Shaping a nanobody against a Shewanella DUF1488 protein

The target is a DUF1488 domain-containing protein from Shewanella. All structures and binding outcomes here are computational predictions, and none comes from an assay.

Target sequence: MNQSVIFGDSCQWDTDRSSVHFVAQQQGMTIDCYINLAALLALSGLEEAQPQQVIALFEQFRFDIEDRAQELIDQEAVDEQGCLVINSI

Starting nanobody sequence: QVQLVESGGGLVQAGGSLRLSCAASRSTSIPILMGWYRQAPGKQRELVADIYERGSTNYADSVKGRFTIARDNAKNTAYLQMNSLKPEDTAVYYCNALLYDGSYVSLWGQGTQVTVSS

Computed backbone of the complex, before any changes:
Amino acid sequence: MNQSVIFGDSCQWDTDRSSVHFVAQQQGMTIDCYINLAALLALSGLEEAQPQQVIALFEQFRFDIEDRAQELIDQEAVDEQGCLVINSI
Amino acid sequence: QVQLVESGGGLVQAGGSLRLSCAASRSTSIPILMGWYRQAPGKQRELVADIYERGSTNYADSVKGRFTIARDNAKNTAYLQMNSLKPEDTAVYYCNALLYDGSYVSLWGQGTQVTVSS
């Protein structure tokens, strides 16, 4: 289903998931999206990052990350908790 | 320098089992997260299963009920038991470990081929 998807501006580190959390909306429904750190580092071409650099890395690659999230949303690839998790590289 | 030492893998008939292991050698800290990704030709490397230091686990939908991940923190080693193997499980399996020692470090093993024949 190719419904319009809008991504919010915020993102935050989630320690319990070792991931960056961001938000998409489709048809007024909020979709919690995550990119795990291994995927973010691989996308960034890095094997290492300081904790304070993680959000900046997400922001630097936000367009690519949201594009990937859009693809997964179009495939209806949410997990059992209704979250979209980017954990492919 | 921490290295991931992988073992296991190989050729197996459909319906068979394999066990992979991955040790974080020379690590002075317990990895936050250990697990396996797999990559078939022409596909992205995708998460198969991972396990946190405290034992919570995640599995790809395609392997739930067939694969079991476990870890031994005294040895900084993770194990992937793969049962009821299918031809679509054929891939190179890469161990990944996430460590924290003032910075986050993501380490990858060299990969091991798993081939499931029909």
């Amino acid at each position: 289903m190719n419904q319009s998807v809008i991504f919010g501006d915020s993102c935050q580190w989630d320690t319990d998931r070792s991931s960056v959390h961001f938000v998409a909306q489709q048809q007024g429904m909020t979709i919690d999206c995550y990119i795990n750190l291994a995927a973010l580092l691989a996308l960034s071409g890095l094997e290492e990052a300081q904790p304070q650099q993680v959000i900046a890395l997400f922001e630097q690659f936000r367009f690519d990350i949201e594009d990937r999230a859009q693809e997964l949303i179009d495939q209806e690839a949410v997990d059992e908790q209704g979250c979209l998790v980017i954990n492919s590289i | 320098q921490v290295q991931l030492v992988e073992s296991g893998g190989g050729l197996v008939q459909a319906g068979g089992s394999l066990r992979l292991s991955c040790a974080a050698s020379r690590s002075t800290s317990i990895p936050i997260l250990m697990g396996w990704y797999r990559q078939a030709p022409g596909k992205q490397r995708e998460l198969v299963a991972d396990i946190y230091e405290r034992g919570s686990t995640n599995y790809a939908d395609s392997v739930k009920g067939r694969f079991t991940i476990a870890r031994d923190n005294a040895k900084n080693t993770a194990y992937l038991q793969m049962n009821s193997l299918k031809p679509e499980d054929t891939a190179v399996y890469y161990c990944n470990a996430l460590l924290y020692d003032g910075s986050y470090v993501s380490l990858w093993g060299q990969g091991t081929q798993v081939t499931v024949s029909s």

Numbering is sequential along each chain and follows no antibody scheme. The binder's CDR3 lies along the target's E47–P51 loop, with Y104 against a hydrophobic patch. Binder framework residues R45 and L47 form backbone hydrogen bonds with target I89 and N87, while Y52 in CDR2 reaches target R17. Each variant is built on the best design so far, called the reference, which is initially this one. Mutations always refer to the binder.

1. Y104R comes with S106A. Y104 packs against target W13, L37, P51 and V54, and Y104 and S106 make backbone hydrogen bonds to target A49 and E47, respectively. Engineered into the reference, the pair greatly loosens predicted binding. No reliable pose emerges. A charge in a hydrophobic patch is a plausible cause, though neither mutation is tested alone.

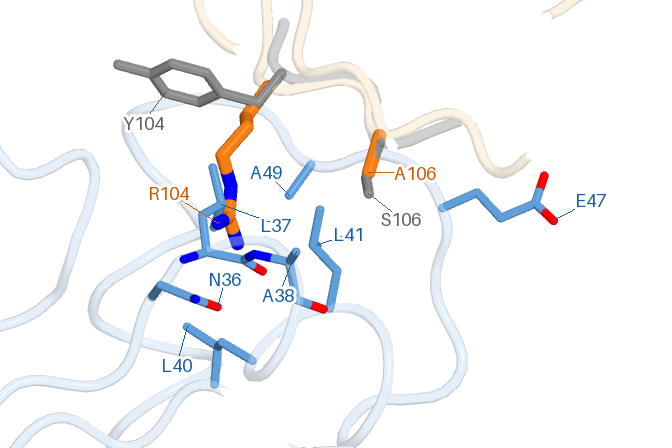
Y104R and S106A overlaid on the reference pose near target L37, E47 and A49, with old side chains gray, new ones orange and target residues blue. Here and below, any dashes link polar atoms that lie close in one sampled model; some don't hold up in repeat predictions, and the text doesn't count them.

2. Y104R now accompanies S106F, replacing the same ring on the patch and the same serine beside target E47. What is modeled here appears to impair binding severely. Again the binder cannot be placed with confidence. Failure with both a small and a large residue at 106 casts suspicion on the shared arginine.

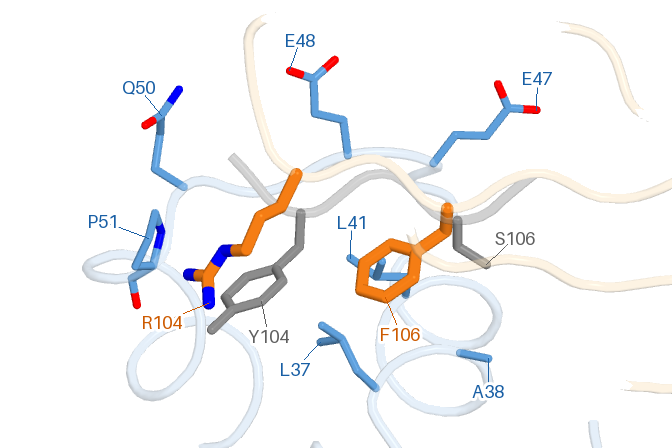
Y104R and S106F overlaid on the reference pose near target L37, L41, E47 and P51.

3. I32T changes a CDR1 residue that grazes target S18, and L98Y changes one resting on target L37. Together they leave a much weaker predicted binder, with no dependable pose. Tyrosine may be too bulky beside L37, or the polar threonine may unsettle CDR1.

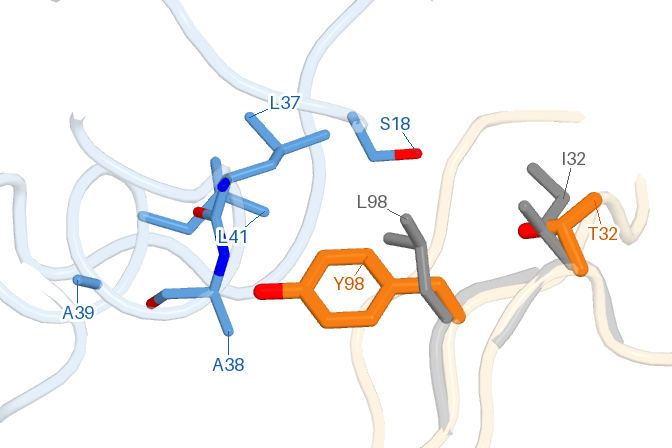
L98Y and I32T overlaid on the reference pose near target S18, L37 and A38.

4. The next variant combines I32L, Y100I and S106K. I32 brushes target S18, Y100 packs on target P51, and S106 bonds to the backbone of target E47. Our model estimates that the set sharply diminishes binding. The pose is uncertain. Aromatic rings pack well on proline, so losing Y100 could matter, but blame cannot be assigned.

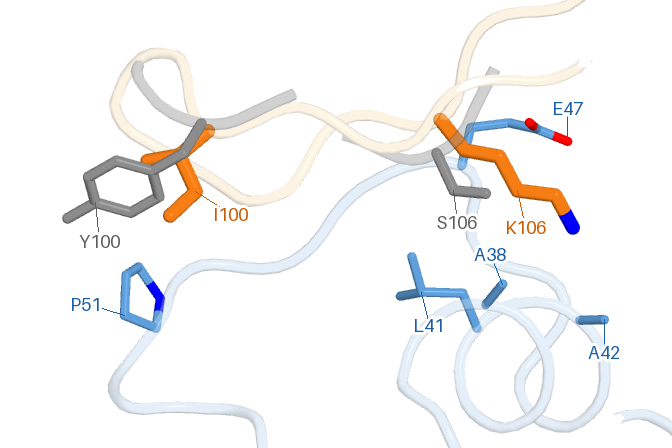
S106K and Y100I near target L41, E47 and P51.

5. Y100W enlarges the ring on target P51, while Y104S removes the ring on target W13, L37, P51 and V54. Swap these in and the binder ends up far weaker in the prediction, lacking a convincing pose. Serine is probably too small to cover the patch, which leaves tryptophan's own effect unknown.

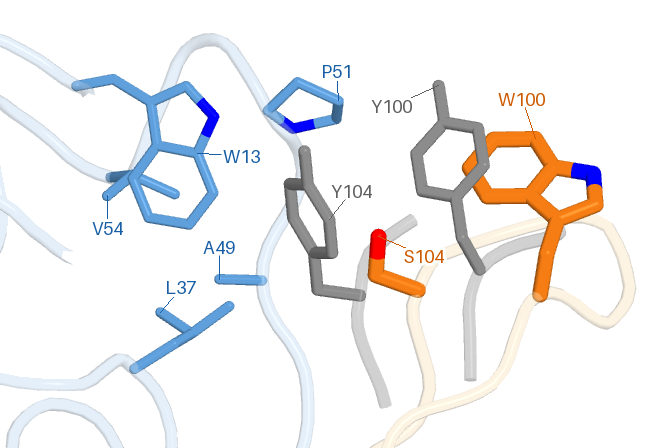
Y104S and Y100W overlaid on the reference pose near target W13, L37, P51 and V54.

6. L98Y is paired with S103N. L98 contacts target L37, and S103 lies against target E48 and Q50, hydrogen bonding to E48. With these mutations, the binder is predicted to grip the target much worse. Its placement is unresolved. Both variants carrying Y98 have fared this way, suggesting limited room there.

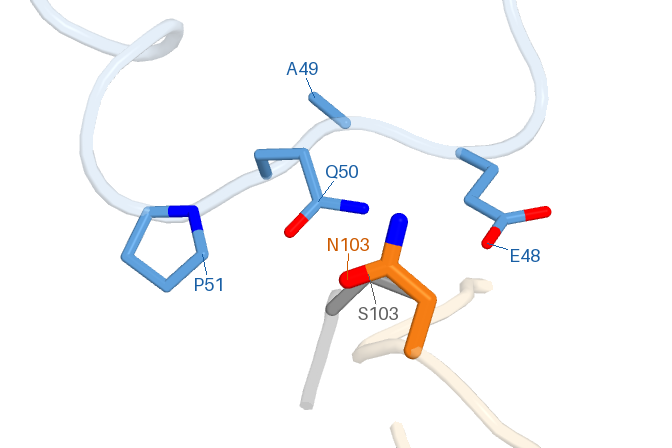
S103N overlaid on the reference pose near target E48, Q50 and P51.

7. Y52S replaces a tyrosine hydrogen bonded to the backbone of target R17, and V105R replaces a valine packed on target E48. Engineered into the reference, they tighten predicted binding, and this variant becomes the reference. S52 has no lasting contact, R105 only skims target E47 and E48, and binder Q44 stops packing on target I89. These contacts do not explain the gain, although a positive charge near two glutamates may help.

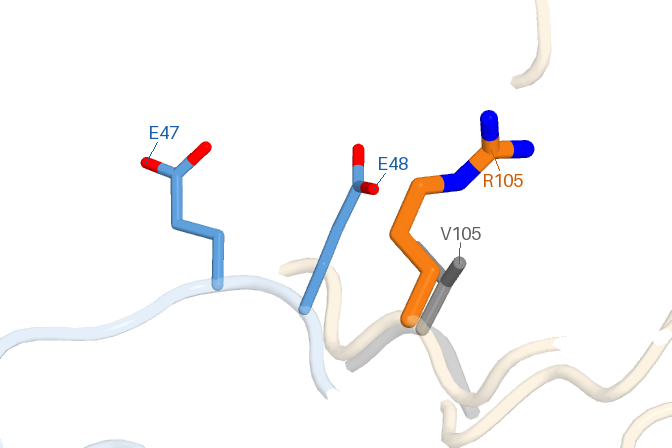
V105R beside target E47 and E48.

8. Here I32V, S52Y and R54L are combined. I32 and R54 lightly touch target S18 and D16, respectively, while S52 has no regular partner. The modeled combination appears to impair binding greatly. V32 still grazes S18 and Y52 regains its bond to target R17, but L54 loses touch with D16 and binder Y104 no longer packs on target V54. Removing a positive charge near an aspartate could contribute, as could restoring the tyrosine.

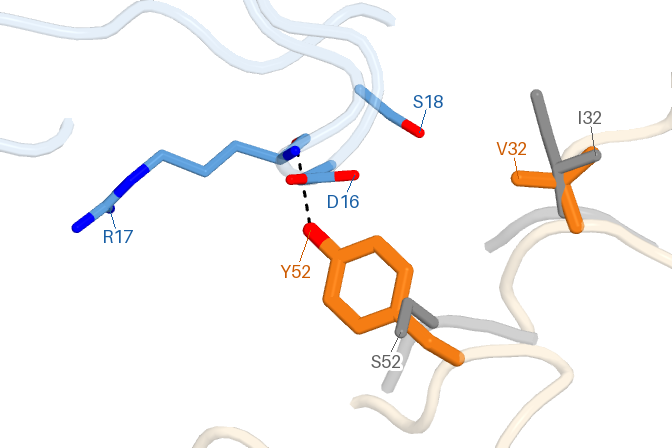
S52Y and I32V near target D16, R17 and S18.

9. N58W, Y104F and R105S alter a slight contact with target V85, the ring on the hydrophobic patch, and the arginine near target E47 and E48. They leave the binder far weaker by prediction, and no trustworthy pose is found. Added bulk, a lost hydroxyl and a lost charge arrive together and cannot be separated here.

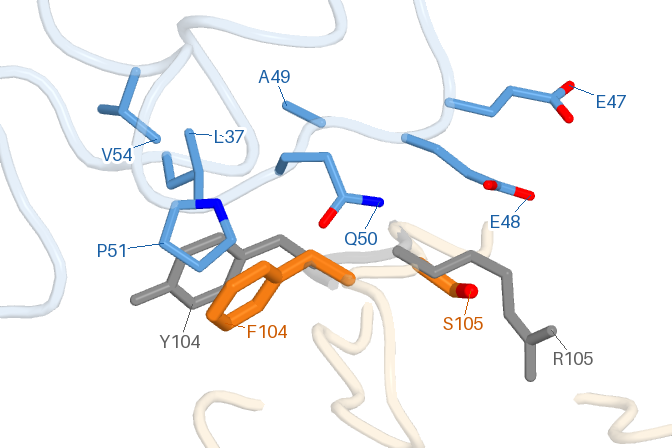
Y104F and R105S overlaid on the reference pose near target L37, E48, P51 and V54.

10. I30T and E53D change residues without steady target contacts, while S103T changes one that, in this reference, packs on target Q50. Our model estimates that the trio boosts binding, making it the new reference. T103 packs on target E48 and Q50 and hydrogen bonds to Q50, while T30 and D53 still have no regular partners. Threonine may help by adding a methyl while keeping a hydroxyl, though indirect effects of the other two remain possible.

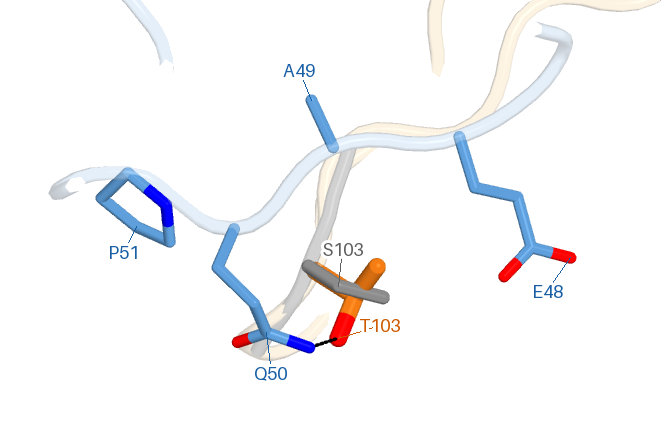
S103T against target E48 and Q50.

11. L98I reshapes the side chain on target L37, and T103Y replaces the threonine on target E48 and Q50. Swap both in and predicted binding ends up about the same, so the reference stays. I98 packs on target A38 instead, and Y103 keeps both packing contacts without the hydrogen bond. That bond seems dispensable, unless the new packing compensates for it.

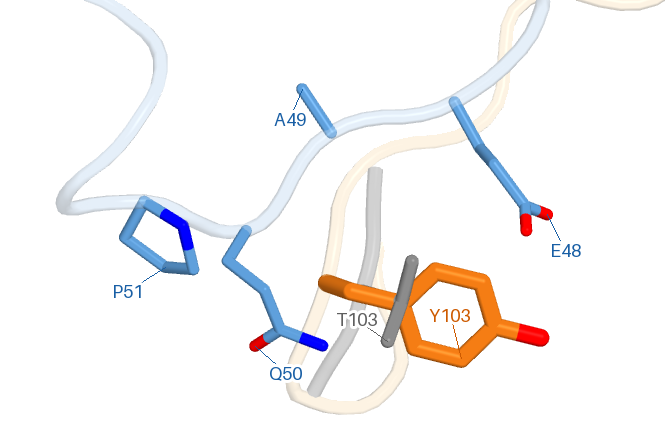
T103Y beside target E48 and Q50.

12. L33W enlarges a residue packed on target S18 and N36, and Y104V shrinks the one on the hydrophobic patch. With this pair, the modeled grip is much worse. The binder adopts a different pose, with W33 on target Q53 and A56, and V104 on target S44, L46, L57 and F61. Crowding at 33 or poor filling at 104 may disfavor the original site.

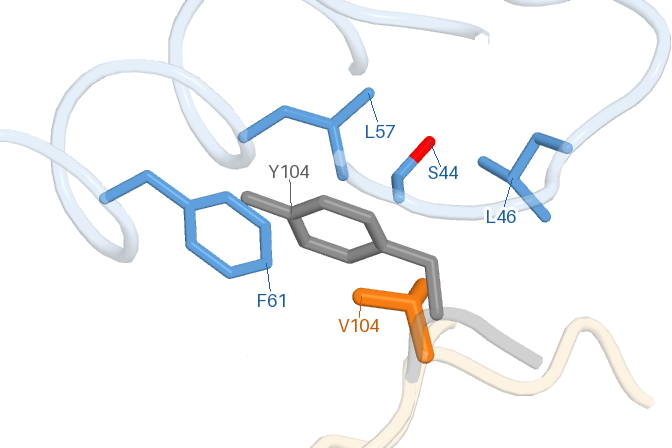
Y104V near target S44, L46, L57 and F61, with the old binder overlaid on the new pose.

13. I32V trims the residue grazing target S18, and Y104F removes the hydroxyl from the ring on target W13, L37, P51 and V54. Engineered into the reference, they tighten predicted binding and are carried forward. V32 still grazes S18, while F104 keeps all four contacts and the backbone bond to target A49. A less polar ring may suit the patch, though either mutation could supply the gain. The losses in variants 8 and 9 now look more likely to stem from their other mutations.

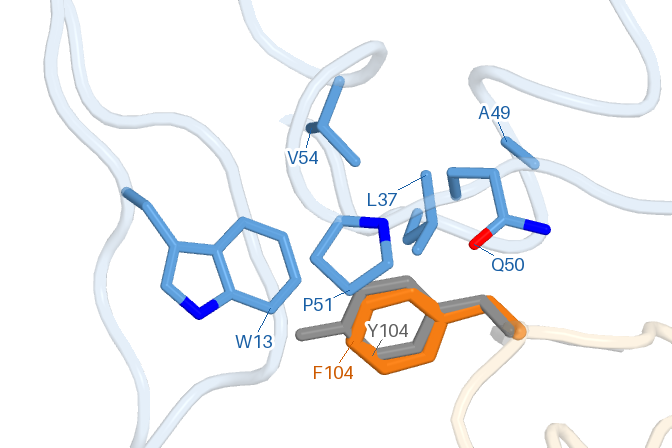
Y104F among target W13, L37, P51 and V54.

14. G102M adds a side chain where glycine just reaches target Q50 and P51, and R105K replaces an arginine that now forms a salt bridge with target E48. The modeled pair appears to impair binding. M102 merely brushes P51 and K105 loses the salt bridge, although binder T103 gains a hydrogen bond to E48. Arginine's reach may matter beyond its charge, or the loop may need glycine's flexibility.

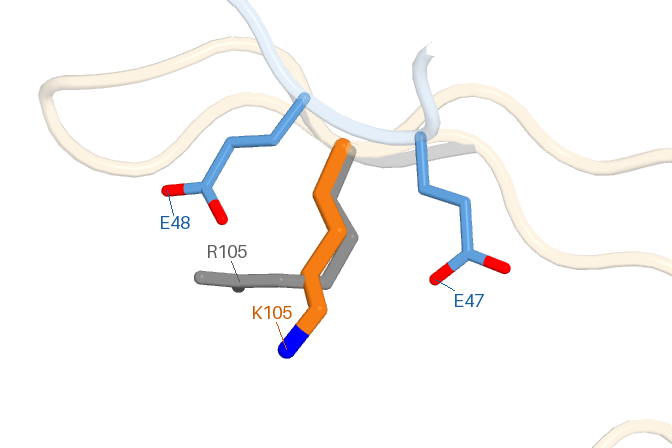
R105K beside target E47 and E48.

15. F104L removes the ring from the hydrophobic patch, and R105V removes the salt bridge partner of target E48. They leave a far weaker predicted binder with no credible pose. Since the starting design docks with V105, leucine is the likelier culprit, suggesting that hydrophobicity alone is insufficient at 104.

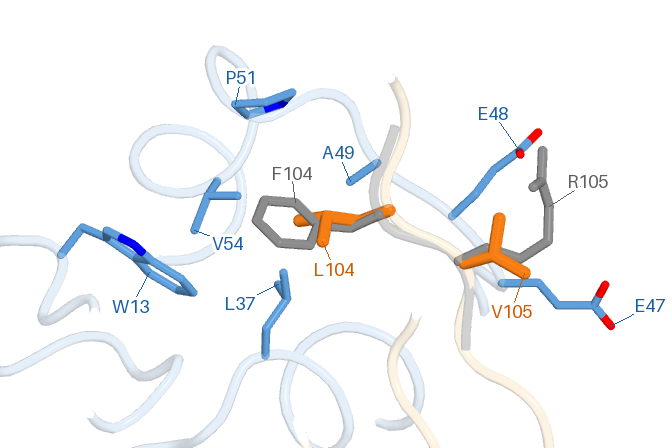
F104L and R105V overlaid on the reference pose near target W13, L37, E48 and V54.

16. R105K and S106K put lysines in place of the salt bridge to target E48 and the serine bonded to the backbone of target E47. Our model estimates greatly diminished binding and settles on no pose. K105 retained a pose in variant 14, whereas neither K106 variant does, so a long, charged side chain may fit poorly at 106.

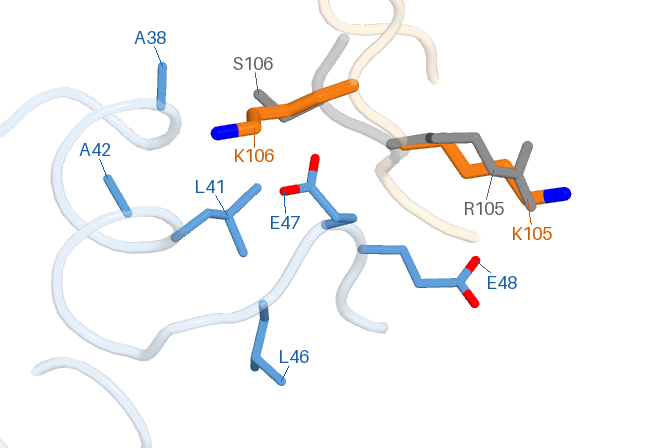
S106K and R105K near target L41, E47 and E48.

17. L33T shortens the leucine on target S18 and N36, while G102T replaces the glycine skimming target Q50 and P51. Swap these in and the binder ends up much weaker in the model. T102 keeps those faint contacts, but T33 only grazes S18. Binder D50 loses its hydrogen bond to target N36, and binder S52 and R54 lose a hydrogen bond and packing, respectively, with target D16. L33 may support this whole side of the interface, though G102T could contribute.

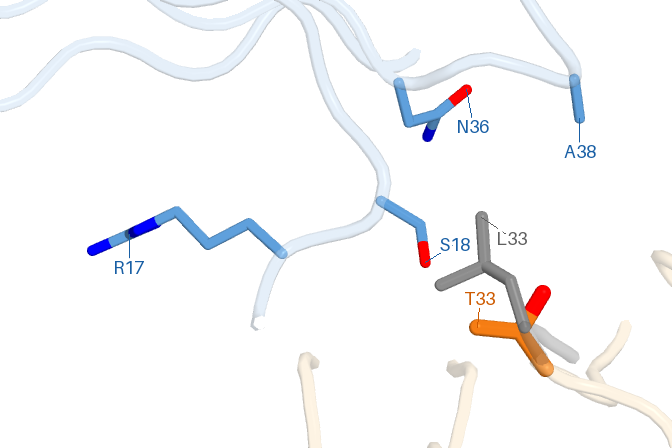
L33T near target S18 and N36.

18. R54N replaces an arginine now salt bridged to target D16, and S106N changes the serine beside target E47. With both, the binder is predicted to grip worse. N106 keeps the backbone bond, packs on target A38 and L41, and hydrogen bonds to the A38 backbone, while binder Q44 gains target S88. However, N54 hardly reaches D16, and binder L33, Y37 and S52 lose contacts with target S18, N36 and D16, respectively. These losses apparently outweigh the additions.

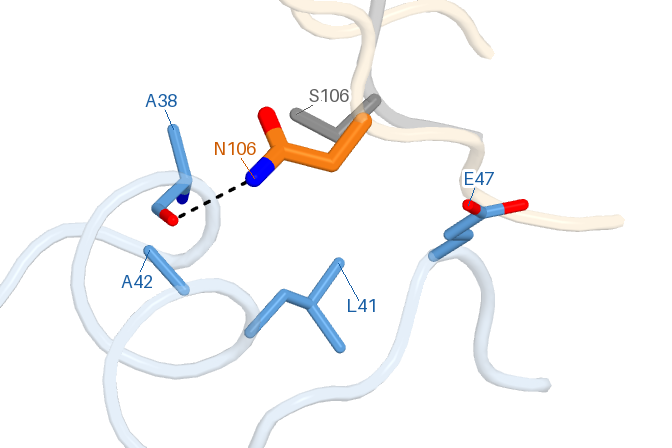
S106N among target A38, L41 and E47.

19. L98V shortens the residue on target L37, and F104H changes the ring on the neighboring patch. Engineered into the reference, they greatly loosen predicted binding, and no pose is well supported. Histidine is smaller and more polar than phenylalanine, so both mutations probably reduce hydrophobic cover around L37.

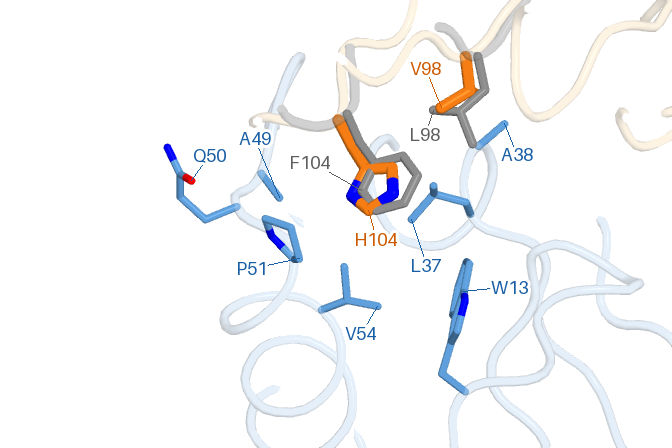
F104H and L98V near target W13, L37, P51 and V54.

The best design is variant 13, predicted to bind far better than the start through a confidently modeled interface. It carries I30T, I32V, Y52S, E53D, S103T, Y104F and V105R.

Final sequence: QVQLVESGGGLVQAGGSLRLSCAASRSTSTPVLMGWYRQAPGKQRELVADISDRGSTNYADSVKGRFTIARDNAKNTAYLQMNSLKPEDTAVYYCNALLYDGTFRSLWGQGTQVTVSS

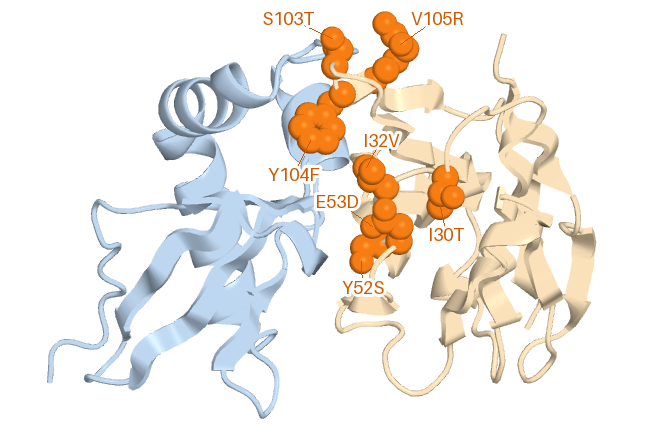
The final complex, with the target pale blue, the binder pale orange and side chains that differ from the start as orange spheres.

Because the mutations come in groups, advice on single positions is an inference. The predictions chiefly favor phenylalanine or tyrosine at binder position 104, covering target W13, L37, P51 and V54, flanked by L98 on target L37 and Y100 on target P51. They favor arginines at binder 54 and 105, facing target D16 and E48, and leucine at binder 33 against target S18 and N36. Binder 103 accepts serine, threonine or tyrosine, while small residues suit binder 52, 102 and 106. Backbone bonds from binder 45, 47, 104 and 106 to target I89, N87, A49 and E47 persist from start to finish. The predictions argue against charged, small, aliphatic or histidine replacements at binder 104, tyrosine at 98, lysine at 106, resizing L33, and giving up either arginine.